The target is a sulfur relay protein of the TusE/DsrC/DsvC family from Desulfococcus: MATIEFKGKEFDVDEDGFITDYKQWNQEWVEYVKEQEGIDELTDEHHLVVKVLQEYYEKNGIAPMVRVLSKLTKMKLKHIYELFPSGPGKGACKMAGLPKPTGCV

The starting antibody Fv has a heavy chain (HC) and a light chain (LC), each numbered sequentially: VH: QVQLVQSEAEVKKPGSSVKVSCKASGGSFSRGVISWVRQAPGQGLEWMGGIVIRIDKANYAQKFQGRVTITADKSTSTAYMELSSLRSEDTAVYYCARQSESYDYYQARALEYWGQGTLVTVSS VL: DIQMTQSPSSLSASVGDRVTITCRASQSIDDFLNWYQQKPGKAPKLLIYAASKLQSGVPSRFSGSGSGTDFTLTISSLQPEDFATYYCQQSTELPWTFGQGTKVEIK

Structure prediction before any mutation:
Amino acid sequence: MATIEFKGKEFDVDEDGFITDYKQWNQEWVEYVKEQEGIDELTDEHHLVVKVLQEYYEKNGIAPMVRVLSKLTKMKLKHIYELFPSGPGKGACKMAGLPKPTGCV
Amino acid sequence: QVQLVQSEAEVKKPGSSVKVSCKASGGSFSRGVISWVRQAPGQGLEWMGGIVIRIDKANYAQKFQGRVTITADKSTSTAYMELSSLRSEDTAVYYCARQSESYDYYQARALEYWGQGTLVTVSS
Amino acid sequence: DIQMTQSPSSLSASVGDRVTITCRASQSIDDFLNWYQQKPGKAPKLLIYAASKLQSGVPSRFSGSGSGTDFTLTISSLQPEDFATYYCQQSTELPWTFGQGTKVEIK
Repeated sequence: MATIEFKGKEFDVDEDGFITDYKQWNQEWVEYVKEQEGIDELTDEHHLVVKVLQEYYEKNGIAPMVRVLSKLTKMKLKHIYELFPSGPGKGACKMAGLPKPTGCV
Repeated sequence: QVQLVQSEAEVKKPGSSVKVSCKASGGSFSRGVISWVRQAPGQGLEWMGGIVIRIDKANYAQKFQGRVTITADKSTSTAYMELSSLRSEDTAVYYCARQSESYDYYQARALEYWGQGTLVTVSS
Repeated sequence: DIQMTQSPSSLSASVGDRVTITCRASQSIDDFLNWYQQKPGKAPKLLIYAASKLQSGVPSRFSGSGSGTDFTLTISSLQPEDFATYYCQQSTELPWTFGQGTKVEIK
């Protein structure tokens, strides 16, 4: 368990760098993960993926499987991997402030 | 192993409210998803709502929207369900149930752990 | 809301019988189907998740099959402790919904 500081904001993270206190999730967290992922600019498609992940988690308490995410976003699986170089788990779920996904990605 | 212990049975008058507690032990309370399921005498199971504790987000079945409030207190590892404007048809056993802590995507959406149930009787 | 319809509502069987209970969803729920056993005065107990996967500690005489809309719970050789009410439940979308239940009684 550690604390990350980015642009004047603090974030508590687990050993894999996932935020542990969701109340800390904000735009600076999104920017932090963008930089860690090497994403040049966040597009409307990036924001849609993050929003869909958050809405799904709010209802289900778990991240969707990748094929479910593909269906909900209406994006091909390959395109989701192009948007998030570390994949939907380590990239998109981390950016969305979800806990480290297990079994899916 | 997760254990859920609920508050004792209650007798209530029509128009009043009831708040049932569900104390959890074992597992990670803050990562839990706890549902409330009721069962009227001789009837089936009915999901009322649940809470994703990590993000403090409650979801309700439309039938109960406006009458039920589901909360969790991380400091005491206790979830609560409050049902207001009680009627005689609200007489039921109220269960809290927690989703599995499994990393299996399907198992994680199943209600693995159940409290013993709390009978709420609404009578004049 | 996804309606779950169980059949039959009750049945009588003898120890050793093969028992089959069906559950139909009003729309596809893929494999998001759970089965629970409930004895009088007790909380439900999870038997099967993902339509066909046995929960830890559940005897192998219980099995589940199906996908999409039509699902079956089978008890291959009924035992005295299996007399109970069985519920299917979908976990694909909120609100979670249960079948009406199937009461299995001793003949």

Every structure and binding outcome here is a computed prediction, and none has been measured.

Problem: HC Arg54, in CDR-H2, hydrogen bonds to the backbone of target Ile19 and Gly97 and rests against Leu98 and Pro99. Is predicted binding worse or better with HC arginine 54 to glycine?

Solution: Far worse, and the starting design remains the current lead. The model cannot place the variant with confidence. Glycine has no side chain, so it probably leaves the space between these target loops empty.

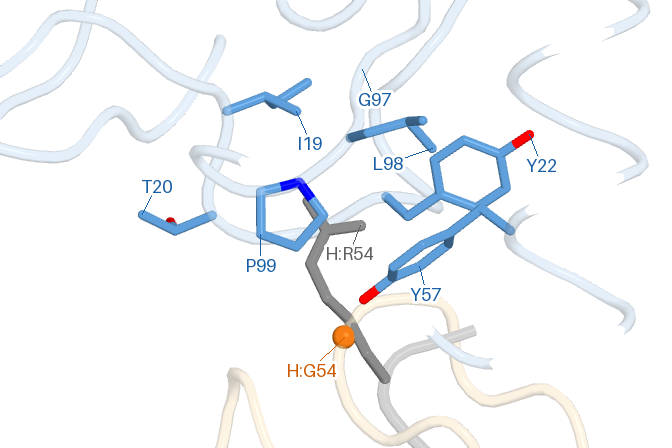
HC arginine 54 to glycine near target Ile19, Gly97, Leu98 and Pro99, with the old side chain gray, the new residue orange and the target blue. The close-ups each come from a single predicted structure, whose polar contacts are dashed; the text goes by what most predictions agree on, which may be fewer bonds.

Problem: LC Leu94, in CDR-L3, lies against target Lys59. Assume LC leucine 94 to phenylalanine were introduced. Is binding predicted to drop?

Solution: Yes, steeply, and the edit is discarded. No reliable complex emerges. A rigid ring may fit poorly where leucine meets the lysine's hydrocarbon stem.

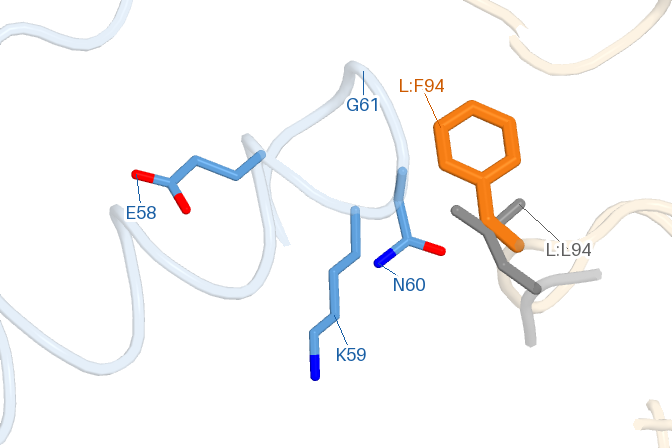
LC leucine 94 to phenylalanine beside target Glu58, Lys59 and Asn60.

Problem: HC Val52, in CDR-H2, sits against target Tyr57 and Gly61. Does HC valine 52 to leucine improve predicted recognition?

Solution: No, recognition worsens greatly, so valine stays. The binding position becomes uncertain. Target Gly61 lets a partner approach the backbone closely, and a longer side chain may prevent that approach.

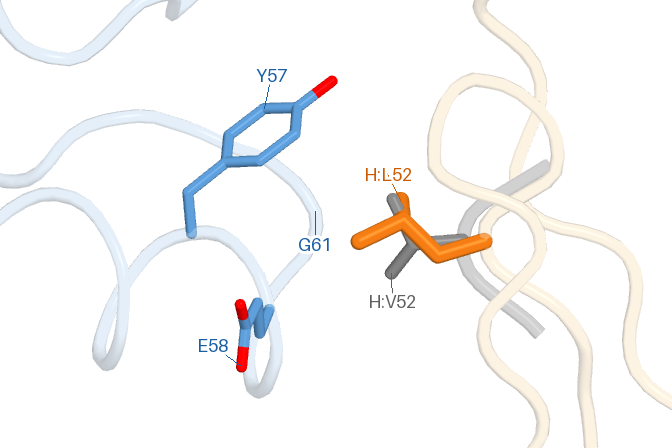
HC valine 52 to leucine with target Tyr57, Glu58 and Gly61.

Problem: This round returns to LC Leu94 and its contact with target Lys59. Would a variant with LC leucine 94 to tyrosine be expected to outcompete the current lead?

Solution: No, it would plausibly lose by a wide margin, and it is dropped. Again there is no trustworthy pose. With or without a hydroxyl, an aromatic ring seems ill suited here.

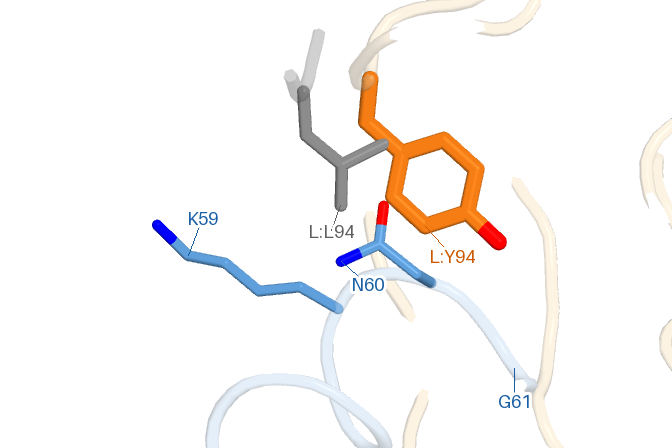
LC leucine 94 to tyrosine near target Lys59, Asn60 and Gly61.

Problem: HC Ile55, in CDR-H2, touches target Tyr22, Tyr57 and Glu58. Could you tell me whether HC isoleucine 55 to valine makes modelled binding tighter or looser?

Solution: Tighter, and this variant becomes the current lead. Valine keeps all three partners, and HC Arg54 now also meets target Tyr57. Meanwhile HC Val33 loses its packing against target Gly61, and HC Gln99 its hydrogen bond to the target Asn60 backbone. Removing a methyl group may let CDR-H2 settle more comfortably against the tyrosines.

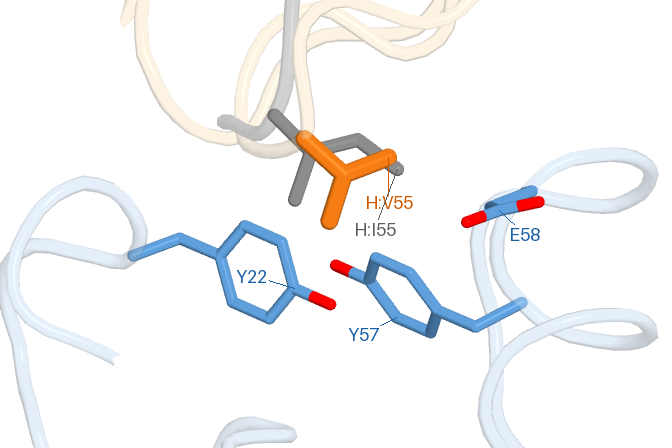
HC isoleucine 55 to valine among target Tyr22, Tyr57 and Glu58.

Problem: HC Ala108, in CDR-H3, only grazes target Ile62. Is predicted binding worse or better with HC alanine 108 to phenylalanine?

Solution: Neither; it is about the same, and alanine is retained. The ring lies against target Gly61 and Ile62, so there appears to be room, but the added contact brings no clear benefit.

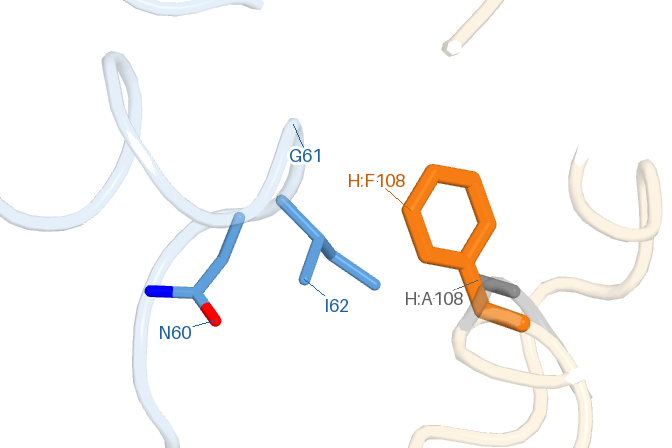
HC alanine 108 to phenylalanine next to target Asn60, Gly61 and Ile62.

Problem: LC Leu94 still contacts target Lys59 in the current lead, which carries HC Val55. Assume LC leucine 94 to phenylalanine were introduced here. Is binding predicted to drop?

Solution: Yes, sharply again, so leucine stays. This time the ring is seen against target Lys59. HC Arg109 gains contact with target Ile62, while HC Arg54 loses target Leu98. The ring may shift the whole Fv, though these small changes hardly explain so large a decline.

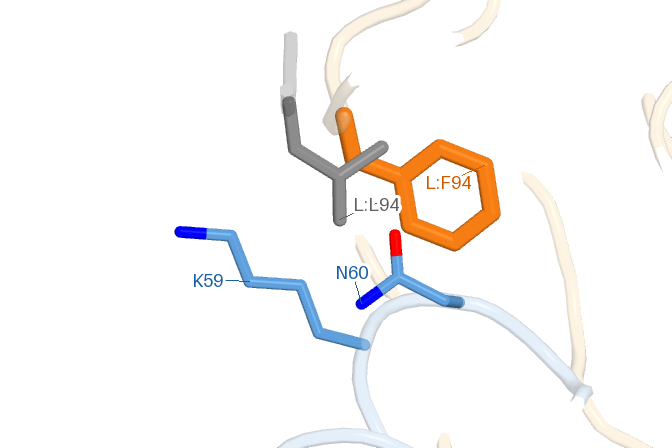
LC leucine 94 to phenylalanine with target Lys59 and Asn60.

Problem: Taking the same contact between LC Leu94 and target Lys59, does LC leucine 94 to valine improve predicted recognition?

Solution: No, recognition worsens, and the current lead stands. Valine scarcely reaches the lysine, although HC Val33 regains target Gly61. Leucine seems to offer enough reach without the bulk of a ring.

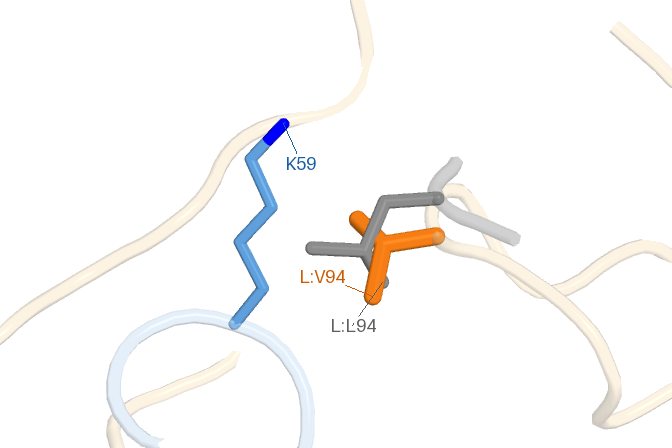
LC leucine 94 to valine beside target Lys59.

Problem: HC Tyr105, in CDR-H3, hydrogen bonds to target Tyr56 and covers Ile62, Pro64 and Met65. Would a variant with HC tyrosine 105 to aspartate be expected to outcompete the current lead?

Solution: Plausibly not; they look evenly matched, and tyrosine is kept. Aspartate preserves the hydrogen bond but gives up the packing. HC Gln99 recovers its bond to the target Asn60 backbone, and HC Ala108 and HC Arg109 settle against target Ile62 and Asn60, respectively. These gains may offset the lost ring.

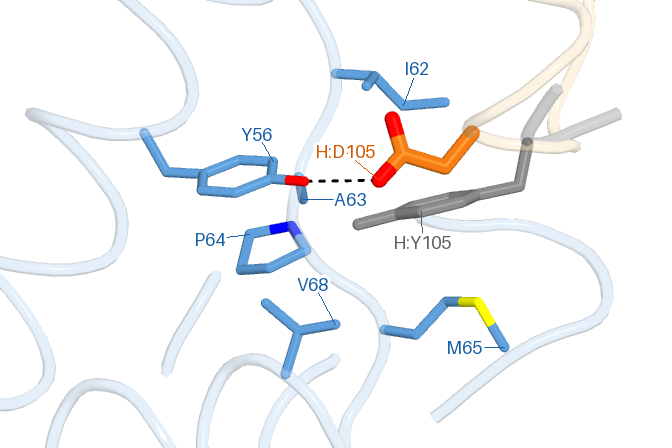
HC tyrosine 105 to aspartate near target Tyr56, Ile62, Pro64 and Met65.

Problem: HC Tyr105 thus keeps its bond to target Tyr56 and its hydrophobic contacts. Would you tell me whether HC tyrosine 105 to arginine makes modelled binding tighter or looser?

Solution: Much looser, and the edit is set aside. Arginine touches only target Met65. Unlike tyrosine and aspartate, it makes no bond to target Tyr56, which suggests that bond matters. Its positive charge may also suit this largely nonpolar patch poorly.

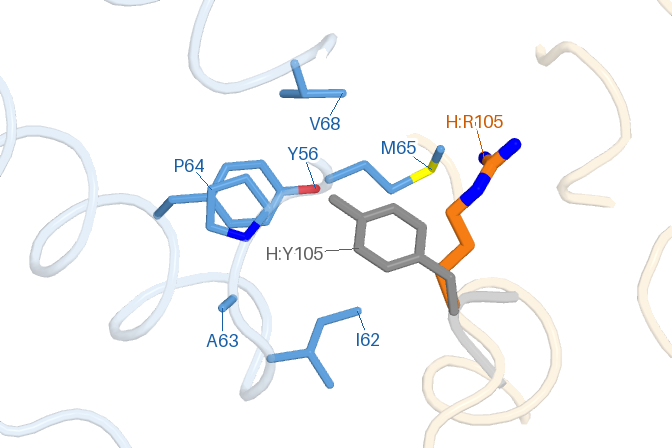
HC tyrosine 105 to arginine near target Tyr56, Ile62, Pro64 and Met65.

Problem: HC Val52 nestles against target Tyr57 and Gly61. Is predicted binding worse or better with HC valine 52 to histidine?

Solution: Far worse, so valine remains. The model finds no dependable arrangement for the complex. Histidine, like leucine, is larger than valine, pointing to a cramped site.

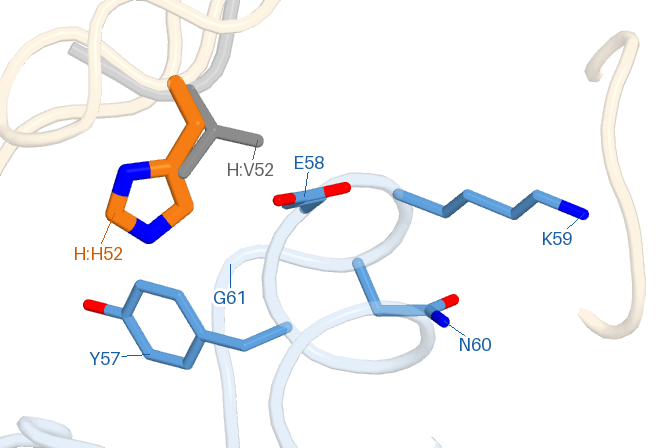
HC valine 52 to histidine, laid onto the earlier design's pose, with target Tyr57, Glu58 and Gly61.

Problem: HC Tyr103, in CDR-H3, leans on target Thr102. Assume HC tyrosine 103 to threonine were introduced. Is binding predicted to drop?

Solution: No, it is predicted to stay about level, and the current lead is unchanged. Threonine touches the same residue, so this contact apparently needs no aromatic ring.

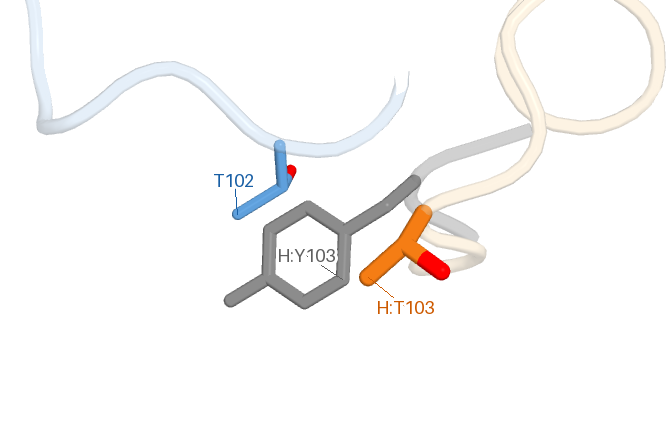
HC tyrosine 103 to threonine beside target Thr102.

Problem: HC Asn59, in CDR-H2, hydrogen bonds to the backbone of target Glu58. Does HC asparagine 59 to histidine improve predicted recognition?

Solution: No, recognition worsens, and asparagine stays. Histidine keeps the bond and adds contact with target Lys59, but HC Tyr105 loses target Pro64. The bulkier ring may nudge the Fv out of its preferred position.

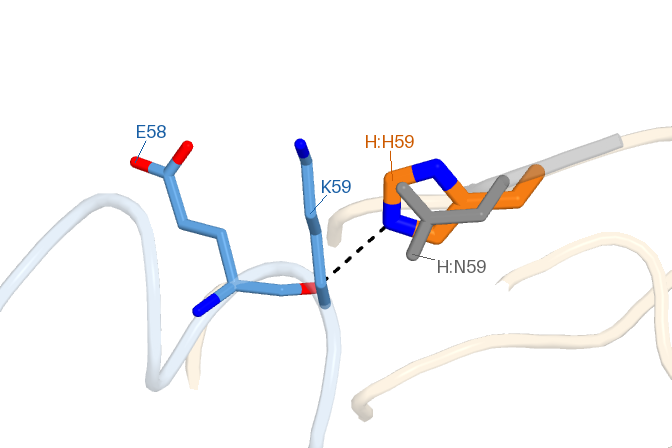
HC asparagine 59 to histidine with target Glu58 and Lys59.

Problem: HC Val33, in CDR-H1, just brushes target Gly61. Would a variant with HC valine 33 to leucine be expected to outcompete the current lead?

Solution: No, it would plausibly lose badly, and it goes no further. Leucine makes only glancing contact with target Lys59 and Asn60. Crowding near this turn is possible, but the contacts leave the size of the loss unexplained.

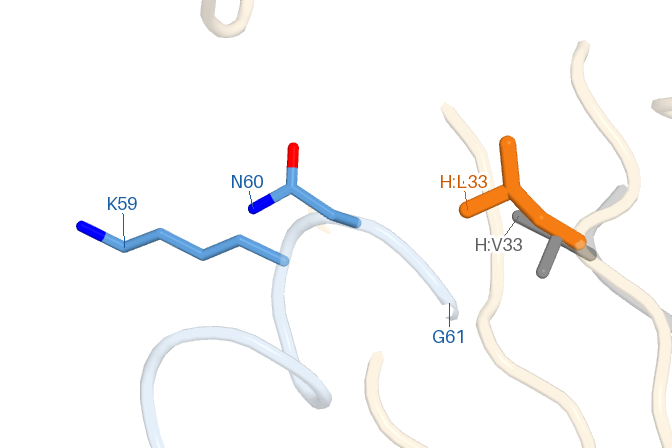
HC valine 33 to leucine near target Lys59, Asn60 and Gly61.

Problem: LC Ser91, in CDR-L3, has no consistent contact with the target. Could you say whether LC serine 91 to asparagine makes modelled binding tighter or looser?

Solution: Tighter, and the edit joins HC Val55 in the current lead. Asparagine makes no lasting target contact either, yet HC Val33 returns to target Gly61 and HC Gln99 bonds to the target Asn60 backbone again. The effect is probably indirect, perhaps through support of the neighboring HC loops.

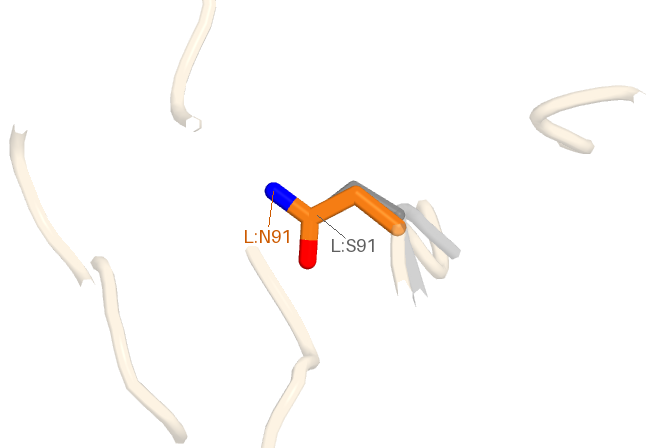
LC serine 91 to asparagine, with no target residue close enough to be drawn.

Problem: HC Lys57, in CDR-H2, lies along target Glu58. Is predicted binding worse or better with HC lysine 57 to asparagine?

Solution: Worse, so lysine is kept. Asparagine still touches the glutamate and even adds a hydrogen bond to its backbone. Losing a positive charge beside an acidic residue may cost more than that bond returns.

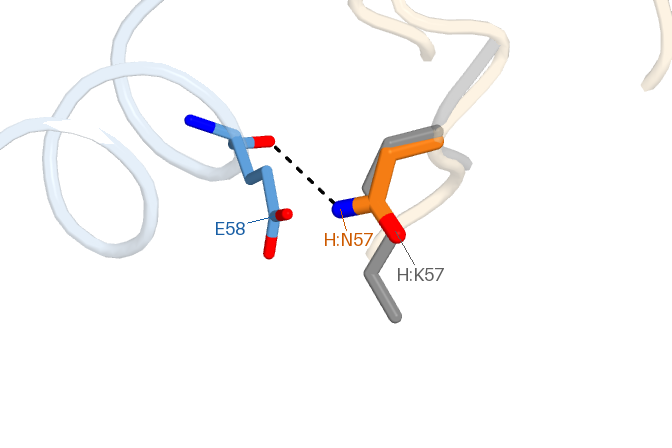
HC lysine 57 to asparagine beside target Glu58.

Problem: HC Arg54 bonds to the backbone of target Ile19 and Gly97 and now rests on Tyr57, Leu98 and Pro99. Assume HC arginine 54 to lysine were introduced. Is binding predicted to drop?

Solution: Yes, and the edit is not adopted. Lysine bonds to the target Thr20 backbone instead, keeping Tyr57 and Pro99 but losing Leu98. Positive charge alone seems insufficient, and the slimmer side chain probably fills the site less well.

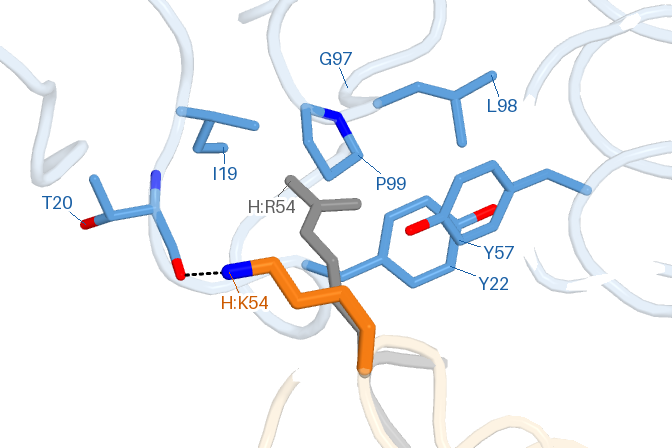
HC arginine 54 to lysine among target Ile19, Thr20, Tyr57, Leu98 and Pro99.

Problem: Starting again from HC Arg54, with its bonds to the target Ile19 and Gly97 backbone and its packing against Tyr57, Leu98 and Pro99, does HC arginine 54 to phenylalanine improve predicted recognition?

Solution: Yes, recognition improves, and this variant becomes the current lead. The ring gives up the hydrogen bonds but fits against target Ile19, Thr20, Tyr22, Tyr57, Leu98 and Pro99. Alongside the glycine and lysine results, this suggests that the pocket rewards a broad, flat side chain and needs no charge.

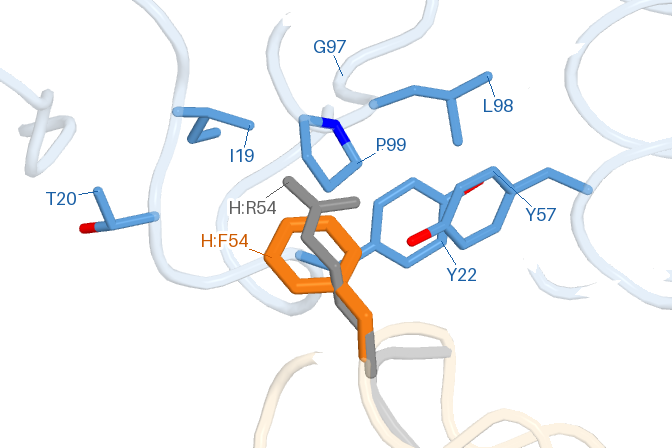
HC arginine 54 to phenylalanine among target Ile19, Thr20, Tyr22, Tyr57, Leu98 and Pro99.

The best design overall combines HC isoleucine 55 to valine, LC serine 91 to asparagine and HC arginine 54 to phenylalanine. It is predicted to bind far better than the starting design, with a confidently modelled interface.

Its sequence is: VH: QVQLVQSEAEVKKPGSSVKVSCKASGGSFSRGVISWVRQAPGQGLEWMGGIVIFVDKANYAQKFQGRVTITADKSTSTAYMELSSLRSEDTAVYYCARQSESYDYYQARALEYWGQGTLVTVSS VL: DIQMTQSPSSLSASVGDRVTITCRASQSIDDFLNWYQQKPGKAPKLLIYAASKLQSGVPSRFSGSGSGTDFTLTISSLQPEDFATYYCQQNTELPWTFGQGTKVEIK

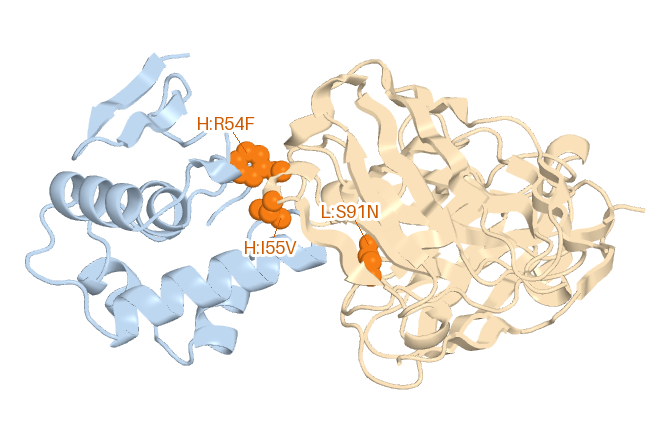
The whole final complex, with the target pale blue, the binder pale orange and the side chains that differ from the start as orange spheres.

Against this target, the predictions favor an interface built around CDR-H2. They prefer phenylalanine at HC 54, filling the pocket between target Ile19, Tyr22, Tyr57, Leu98 and Pro99, and compact valines at HC 33, 52 and 55. Target Glu58 is best served by HC Lys57 alongside it and HC Asn59 bonding to its backbone, and target Lys59 by the reach of LC Leu94.

In CDR-H3, the favored design bonds to target Tyr56 and Asn60 through HC Gln99, Tyr105 and Arg109, with apparent indirect help from LC Asn91. HC 105 accepts tyrosine or aspartate, both of which bond to target Tyr56, while HC 103 and 108 tolerate the size changes tried. The predictions argue against larger side chains at HC 33, 52 and 59, glycine or lysine at HC 54, asparagine at HC 57, arginine at HC 105, and either an aromatic ring or a shorter side chain at LC 94.